# Shaping a minibinder against a bacterial hypoxanthine phosphoribosyltransferase

The target is a bacterial hypoxanthine phosphoribosyltransferase, an enzyme that recycles purine bases into nucleotides. Its binding site spans a helix, a strand and nearby loops, mixing hydrophobic and charged side chains.

Target sequence: MVNEESLLNSTEIVGEPPYQFVKYLDRSVIREHVRALAARMANDFRDKNPVFVGVLRGCFVFMADLVREVNIPCEIDFIKISSYGNGMRAGRIEMKKEVGVDLRGRHVILVDDIVDTGNSWDFLRNHLLEKRPASVTMASMFRKPEAIQSNIPVDYVGMDLPNEFVVGYGLDHAGQWRQLPDLYILKNE

The starting design is a 92-residue minibinder: GKIISMTLYIYRDGNEIIYRLIRGDEELEFSSDFDEDEFDLDEDEILEIDFEFEEDEFIEAAEEIAEEYPEYFDEDAVFIFMFALYYLKGFN

The two are predicted to dock like this:
Amino acid sequence: MVNEESLLNSTEIVGEPPYQFVKYLDRSVIREHVRALAARMANDFRDKNPVFVGVLRGCFVFMADLVREVNIPCEIDFIKISSYGNGMRAGRIEMKKEVGVDLRGRHVILVDDIVDTGNSWDFLRNHLLEKRPASVTMASMFRKPEAIQSNIPVDYVGMDLPNEFVVGYGLDHAGQWRQLPDLYILKNE
Amino acid sequence: GKIISMTLYIYRDGNEIIYRLIRGDEELEFSSDFDEDEFDLDEDEILEIDFEFEEDEFIEAAEEIAEEYPEYFDEDAVFIFMFALYYLKGFN
Repeated sequence: MVNEESLLNSTEIVGEPPYQFVKYLDRSVIREHVRALAARMANDFRDKNPVFVGVLRGCFVFMADLVREVNIPCEIDFIKISSYGNGMRAGRIEMKKEVGVDLRGRHVILVDDIVDTGNSWDFLRNHLLEKRPASVTMASMFRKPEAIQSNIPVDYVGMDLPNEFVVGYGLDHAGQWRQLPDLYILKNE
Repeated sequence: GKIISMTLYIYRDGNEIIYRLIRGDEELEFSSDFDEDEFDLDEDEILEIDFEFEEDEFIEAAEEIAEEYPEYFDEDAVFIFMFALYYLKGFN
């Protein structure tokens, strides 16, 4: 008998060589991790009216699911940064979008889709602390192995990823695949 | 799939553009900075957009509205709008 889930997941590969991605993790597993994370946050932030601050752009899928599942009184805002250069030699980070909500005395939860080895979290955390909040909490849906090895501080993690290039659930390649509800890994060849 | 109906209001509040998205009893508001060179909305003007979309096509819905009203949506506003659609469609 053919597994009904395998029939429902007929899209096993997306993209074209040399950037093809193979299905890695089903949306139901992602949902379970988000719900577990939300339950912990709801308990920890009960009666604190936190401000969720999403890091544009990849965070929007995760952040929407998270805030809805936490289901406590809260506020939502967004922040955006850029770094000079197209990657490896970037030495400066600039603010492109500030939060509009007054963060003084507030419990702030910074939300991003993935944490790896970048120092943008240190920059963002320090920037938010300058607003004199009651606290700054760091939350990420995904964490890469190099972030674990480097002891990058993260207060809440949805799940750990392998050392692979992953797309889906907000994660993109060249602006594509963010909308996919499942996770996909770059096909090696 | 399920058809979802929402209303989007867009209006100026000082140096900000306010986007107010409503689905039944649920709503979400977000803003962007007003740019007099790019924005052509009078201070007393309120744009009201009623729309419907299939639940799993929320990205396409956001993009279609942004293309129809390009003077009110920069890249960041489109992504925040996608967030708002995805967030509000998740309520029963």

Every structure and outcome here is computed, with no experiment behind it. Each trial edits the running best and is compared with it. Edits always refer to binder residues.

## Along the binder's second helix

In trial 1, E75D with Y87M weakens predicted binding. D75 keeps the glutamate's salt bridge to target R57. M87 still reaches target A64 and R68 but loses V67, and binder Y86 drops its backbone hydrogen bond to R68. The slimmer methionine may fill this spot less well, though neither edit is tested alone.

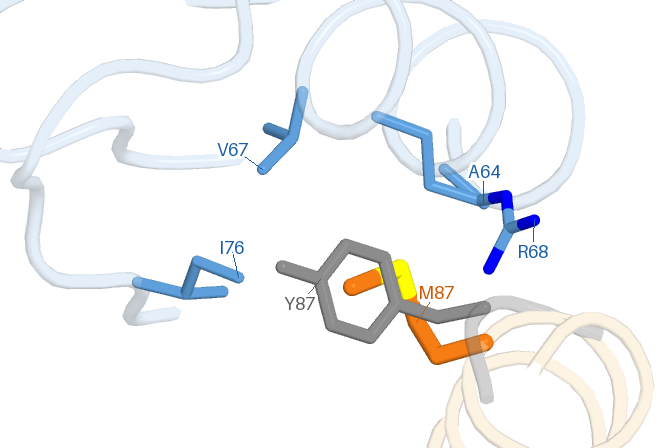
Y87M beside target A64, V67, R68 and I76, with the old side chain gray, the new one orange and target residues blue. The close-ups each come from a single predicted structure, whose polar contacts are dashed; the text counts only contacts that most of the models share.

Trial 2's Y86M and Y87D variant, modelled with the target, is seemingly a much weaker binder. The original tyrosines cover target V61, A64, V67 and R68, and Y86 hydrogen-bonds to target D65. Without them, no reliable pose emerges, plausibly because so much aromatic surface is gone.

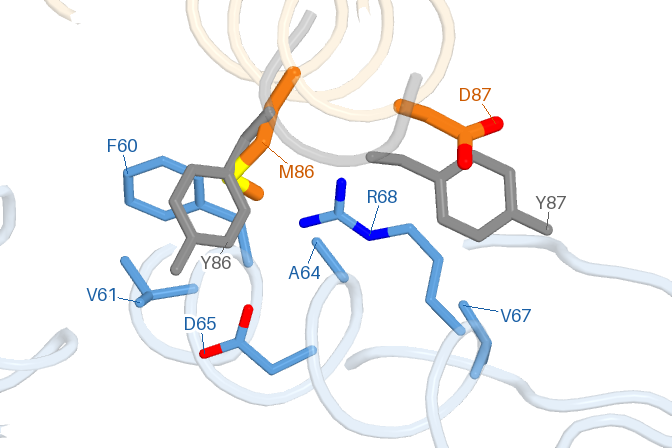
Y86M and Y87D with target V61, A64, D65, V67 and R68.

As far as predicted binding goes, trial 3's S31W with F79E is detrimental. W31, previously out of contact, only grazes target K97 and G100. E79 gains salt bridges to target R57 and R178 but gives up the phenylalanine's contact with target F60, and the pose shifts. Charge pairing may be a poor substitute for that packing.

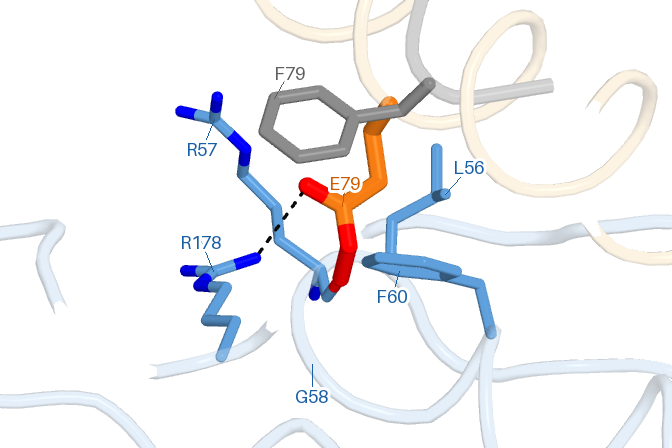
F79E near target R57, F60 and R178.

In trial 4, I80E sharply weakens predicted binding. The isoleucine rests against target F78, whereas the glutamate variant has no dependable pose. Burying a carboxylate against a hydrophobic ring is a likely cost.

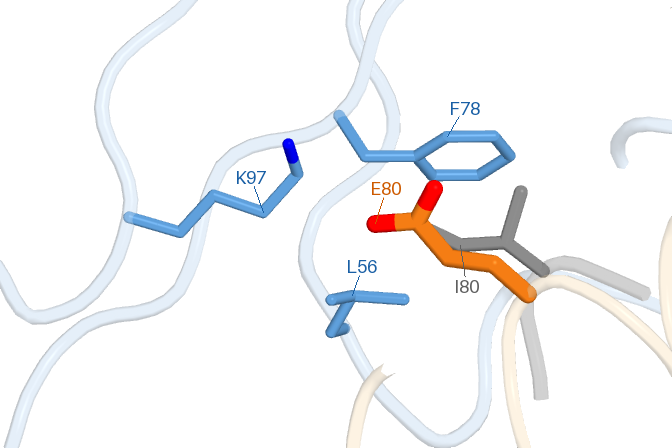
I80E with target L56, F78 and K97.

## The first helix and the central face

Trial 5's I59T variant is seemingly no different as a binder in the model. Isoleucine in the first helix leans on target Q179, while the smaller threonine just brushes it, suggesting that this contact contributes little. The edit is not kept.

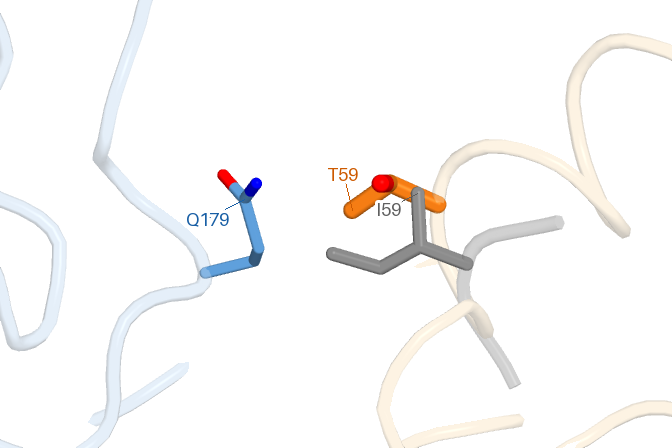
I59T beside target Q179.

For predicted binding, trial 6's Y86W with Y87E is highly detrimental. The tyrosines' fit along the target helix gives way to an uncertain pose. Tryptophan is aromatic, but bulkier and without the hydroxyl suited to target D65, while glutamate brings charge toward target A64 and V67. Either could be responsible.

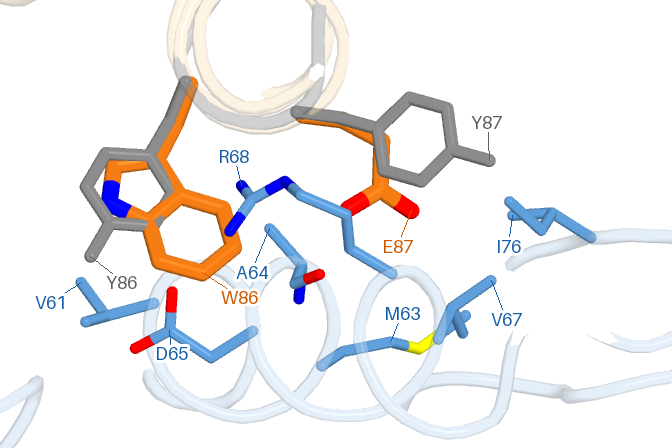
Y86W and Y87E, laid onto the earlier pose, near target A64, D65, V67 and R68.

## Around the target's K80 and K97

In trial 7, D76E with F79R weakens predicted binding. Binder D76 originally touches target L56 and forms a salt bridge with target K80, while F79 lies against target R57 and F60. The variant cannot be placed confidently. D76E preserves the charge, so an arginine near target R57 is the more obvious suspect.

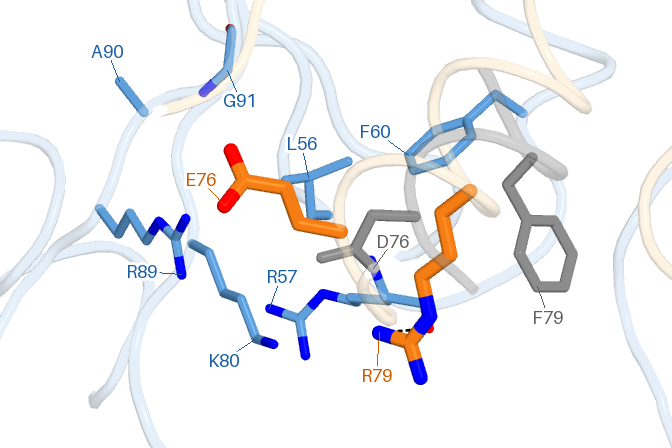
D76E and F79R with target L56, R57, F60 and K80.

Trial 8's D76L and G90D variant is seemingly a weaker binder when modelled. L76 trades the salt bridge for packing against target K80 and K97. Where glycine only skims target R68, D90 pairs with it, but also sits near the like-charged target D65. Binder Y87 loses target V67 too, so the cause could lie at either end of the helix.

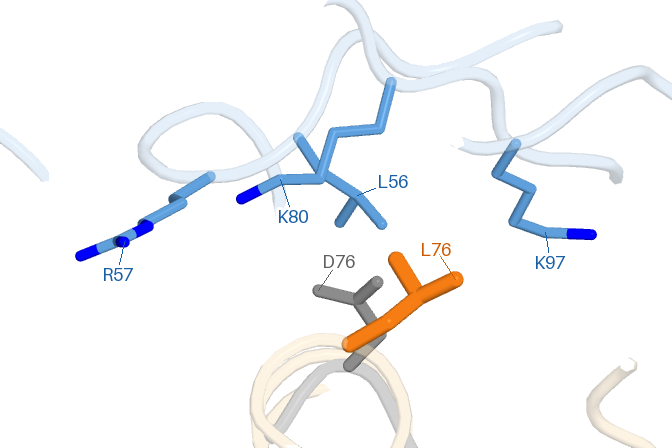
D76L among target L56, R57, K80 and K97.

Trial 9's D76S is beneficial for predicted binding and becomes the running best. Serine gives up target L56 and the K80 salt bridge, touching K97 instead. Binder E75 moves its packing from target R57 to K80, and binder I59 reaches target F60, although Y86 and F91 lose contacts with target R68. A small, neutral side chain may let the helix settle better than aspartate does.

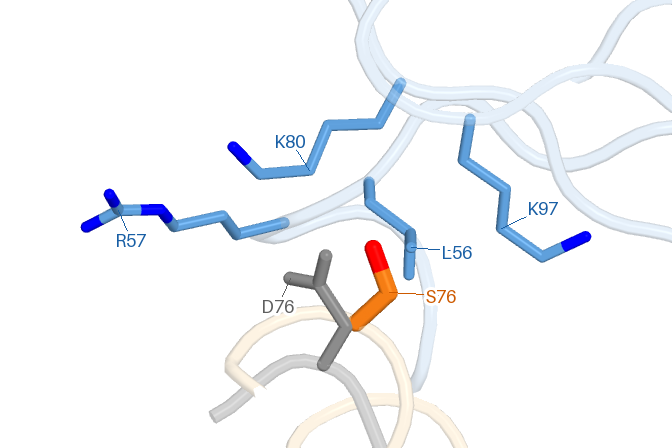
D76S with target L56, R57, K80 and K97.

## The strand and the aromatic contacts

In trial 10, L28Y with E55D improves predicted binding, and both edits are carried forward. Leucine in the binder's third strand has no steady contact, but tyrosine reaches target I76, while loop position 55 stays out of contact. Binder Y86 and F91 regain target R68 as the binder's tail leaves target R31. The added hydrophobic contact is a plausible explanation, though Y28 is not tested alone.

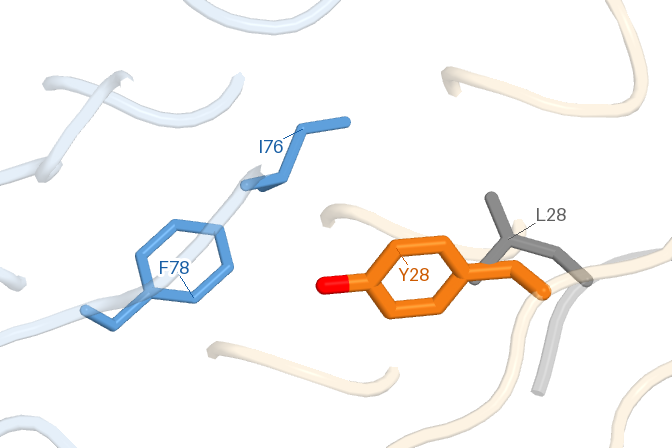
L28Y beside target I76 and F78.

Modelled in the complex, trial 11's F58L and Y87Q variant is seemingly a much weaker binder. L58 loses the phenylalanine's contacts with target F60 and Q179. Q87 holds target R68 but lets go of A64 and V67. Binder Y28 also leaves target I76, and Y86 loses its hydrogen bond to target D65. Smaller side chains probably leave this face underfilled.

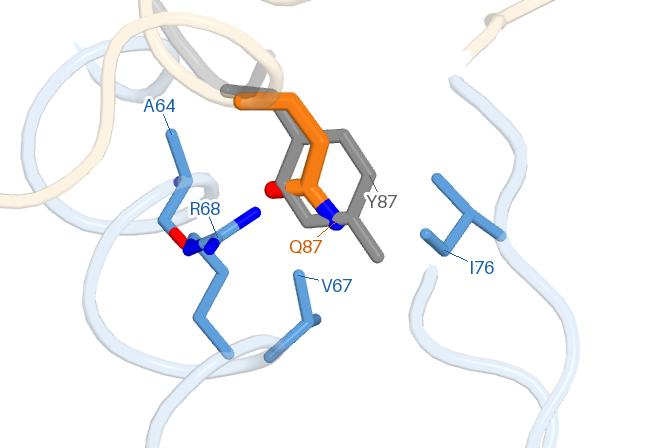
Y87Q with target A64, V67, R68 and I76.

## The target's basic patch

As far as predicted binding goes, trial 12's F58Y with E75K is very detrimental. In the running best, F58 meets target F60 and Q179, and E75 forms salt bridges with target R57 and K80. No convincing pose survives the edits. Lysine would face charges that repel it, though the added hydroxyl at 58 may also matter.

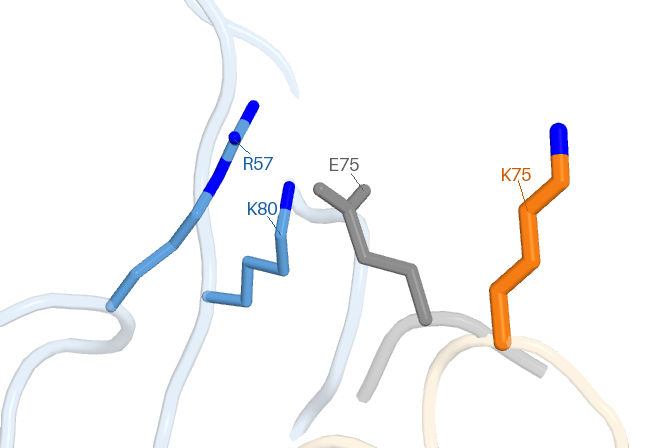
E75K, laid onto the earlier pose, with target R57 and K80.

In trial 13, F79R alone greatly weakens predicted binding. Phenylalanine nestles against target R57, F60 and R178, whereas arginine loses that packing and puts positive charge near target K80 and R178. Binder E75 also loses its salt bridge to R57. Repulsion and lost packing probably act together.

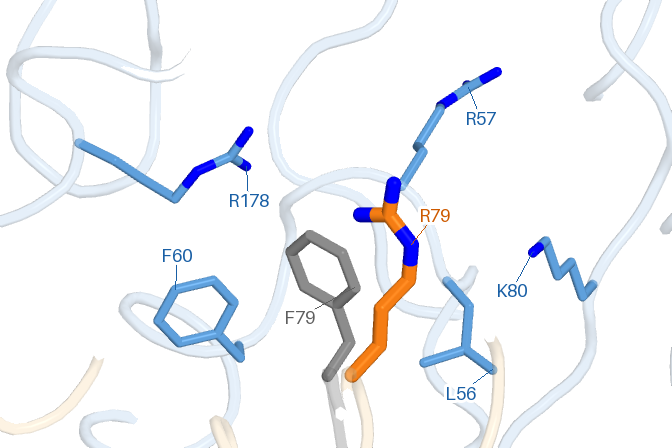
F79R among target L56, R57, F60, K80 and R178.

## The binder's loops and position 79

Trial 14's K2R and D56E variant is seemingly a stronger binder in the model, and it becomes the running best. Both loop edits preserve charge. Position 2 has no steady contact before or after, and position 56 only grazes target Q179 either way. The contacts do not explain the gain.

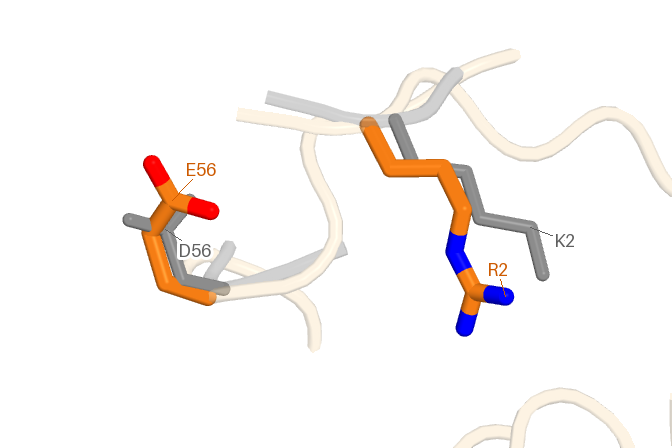
D56E and K2R, with no target residue close enough to draw.

For predicted binding, trial 15's P70K with F79Y is strongly detrimental. Loop position 70 stays clear of the target. Y79 keeps target R57 and picks up L56, but loses F60 and R178. Binder I80 also loses target L56, and Y87 loses target V67. Either the new hydroxyl or a loop loosened by losing proline could disturb the fit.

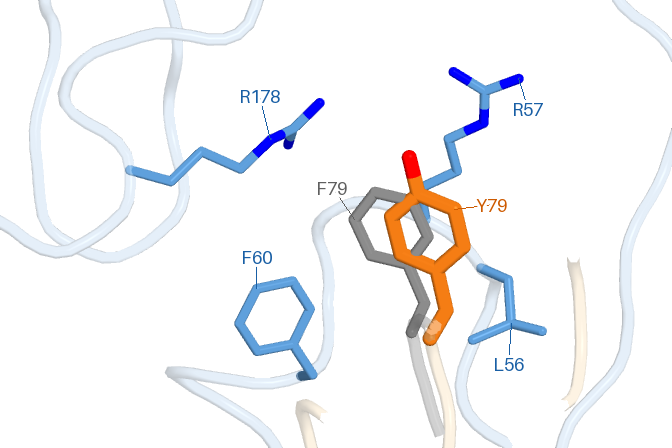
F79Y near target L56, R57, F60 and R178.

In trial 16, Y72L with F79Y sharply weakens predicted binding. Neither residue at loop position 72 makes steady contact. The pose shifts, Y79 keeps none of the phenylalanine's contacts, and binder I59 leaves target R178. The loop edit might act indirectly through the binder's shape.

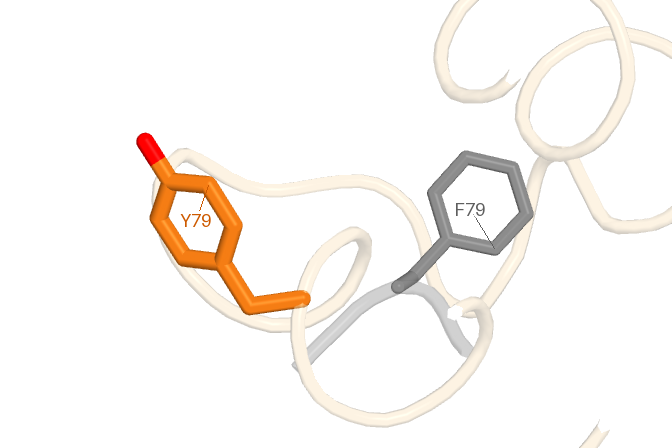
F79Y, with the old binder laid onto the new pose and no target residue close enough to draw.

Trial 17's E63K and F79Y variant, modelled with the target, is seemingly no different as a binder and is not kept. K63 in the first helix newly brushes target G175. Y79 loses target R178 but holds R57 and F60. Tyrosine can apparently be tolerated here, perhaps when it stays against F60, so the two previous losses may depend on the accompanying edits.

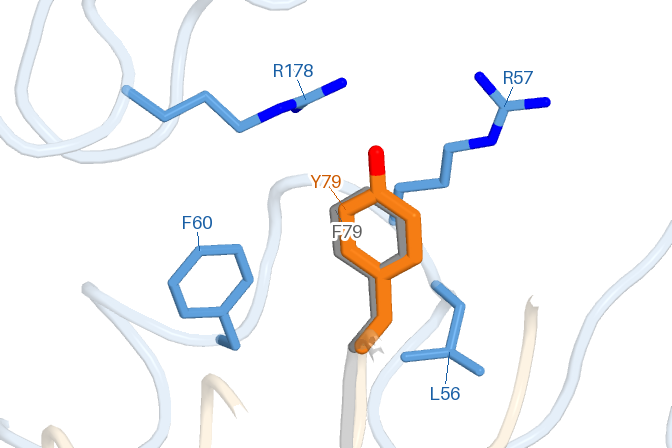
F79Y with target L56, R57, F60 and R178.

## The tip of the second helix

As far as predicted binding goes, trial 18's E16K with K89P is detrimental. Strand position 16 remains out of contact, while P89 skims target R68, which the lysine does not steadily touch. The backbone hydrogen bond to R68 passes from binder Y86 to L88, and Y87 gains target I76. Proline may distort the end of the helix, though its effect is not isolated.

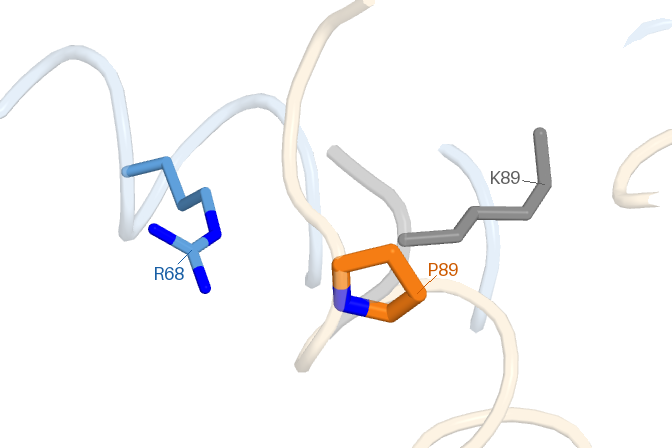
K89P beside target R68.

## What this target wants

The best design comes from trial 14 and carries K2R, L28Y, E55D, D56E and D76S. Its interface is predicted with confidence, and its computed binding is far better than the starting design's.

Final sequence: GRIISMTLYIYRDGNEIIYRLIRGDEEYEFSSDFDEDEFDLDEDEILEIDFEFEDEEFIEAAEEIAEEYPEYFDESAVFIFMFALYYLKGFN

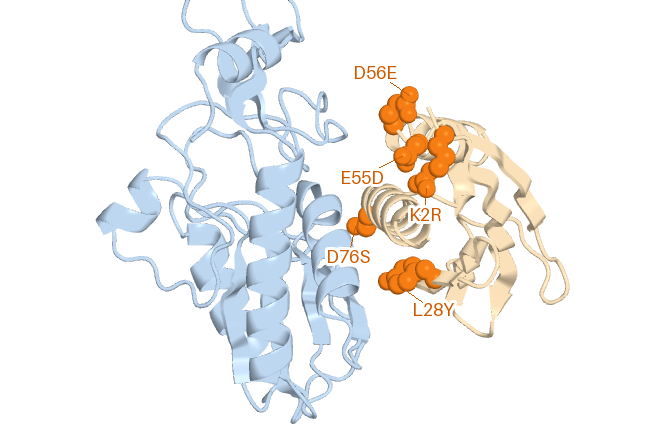
The final complex, with the target pale blue, the binder pale orange and side chains that differ from the start as orange spheres.

The predictions favor a hydrophobic face on the binder's second helix. F79 lies against target R57, F60 and R178, and I80 against target L56, F78 and K97. Binder M82 touches target F60, and F83 sits among target F60, M63, A64, I76 and F78, though neither was edited. Tyrosines suit positions 86 and 87, covering the target helix and hydrogen-bonding to its D65 and R68.

Around that core, the models favor an acid at binder position 75 for target R57 and K80, and a small, neutral serine at 76. Binder F58 and Y28 appear to extend the packing to target F60 and I76, while position 59 tolerates threonine.

The predictions argue against charge at binder positions 79 and 80 and, less cleanly, against lysine at 75, proline at 89, or replacing F58, Y86 or Y87. New salt bridges do not rescue the variants here that give up hydrophobic packing.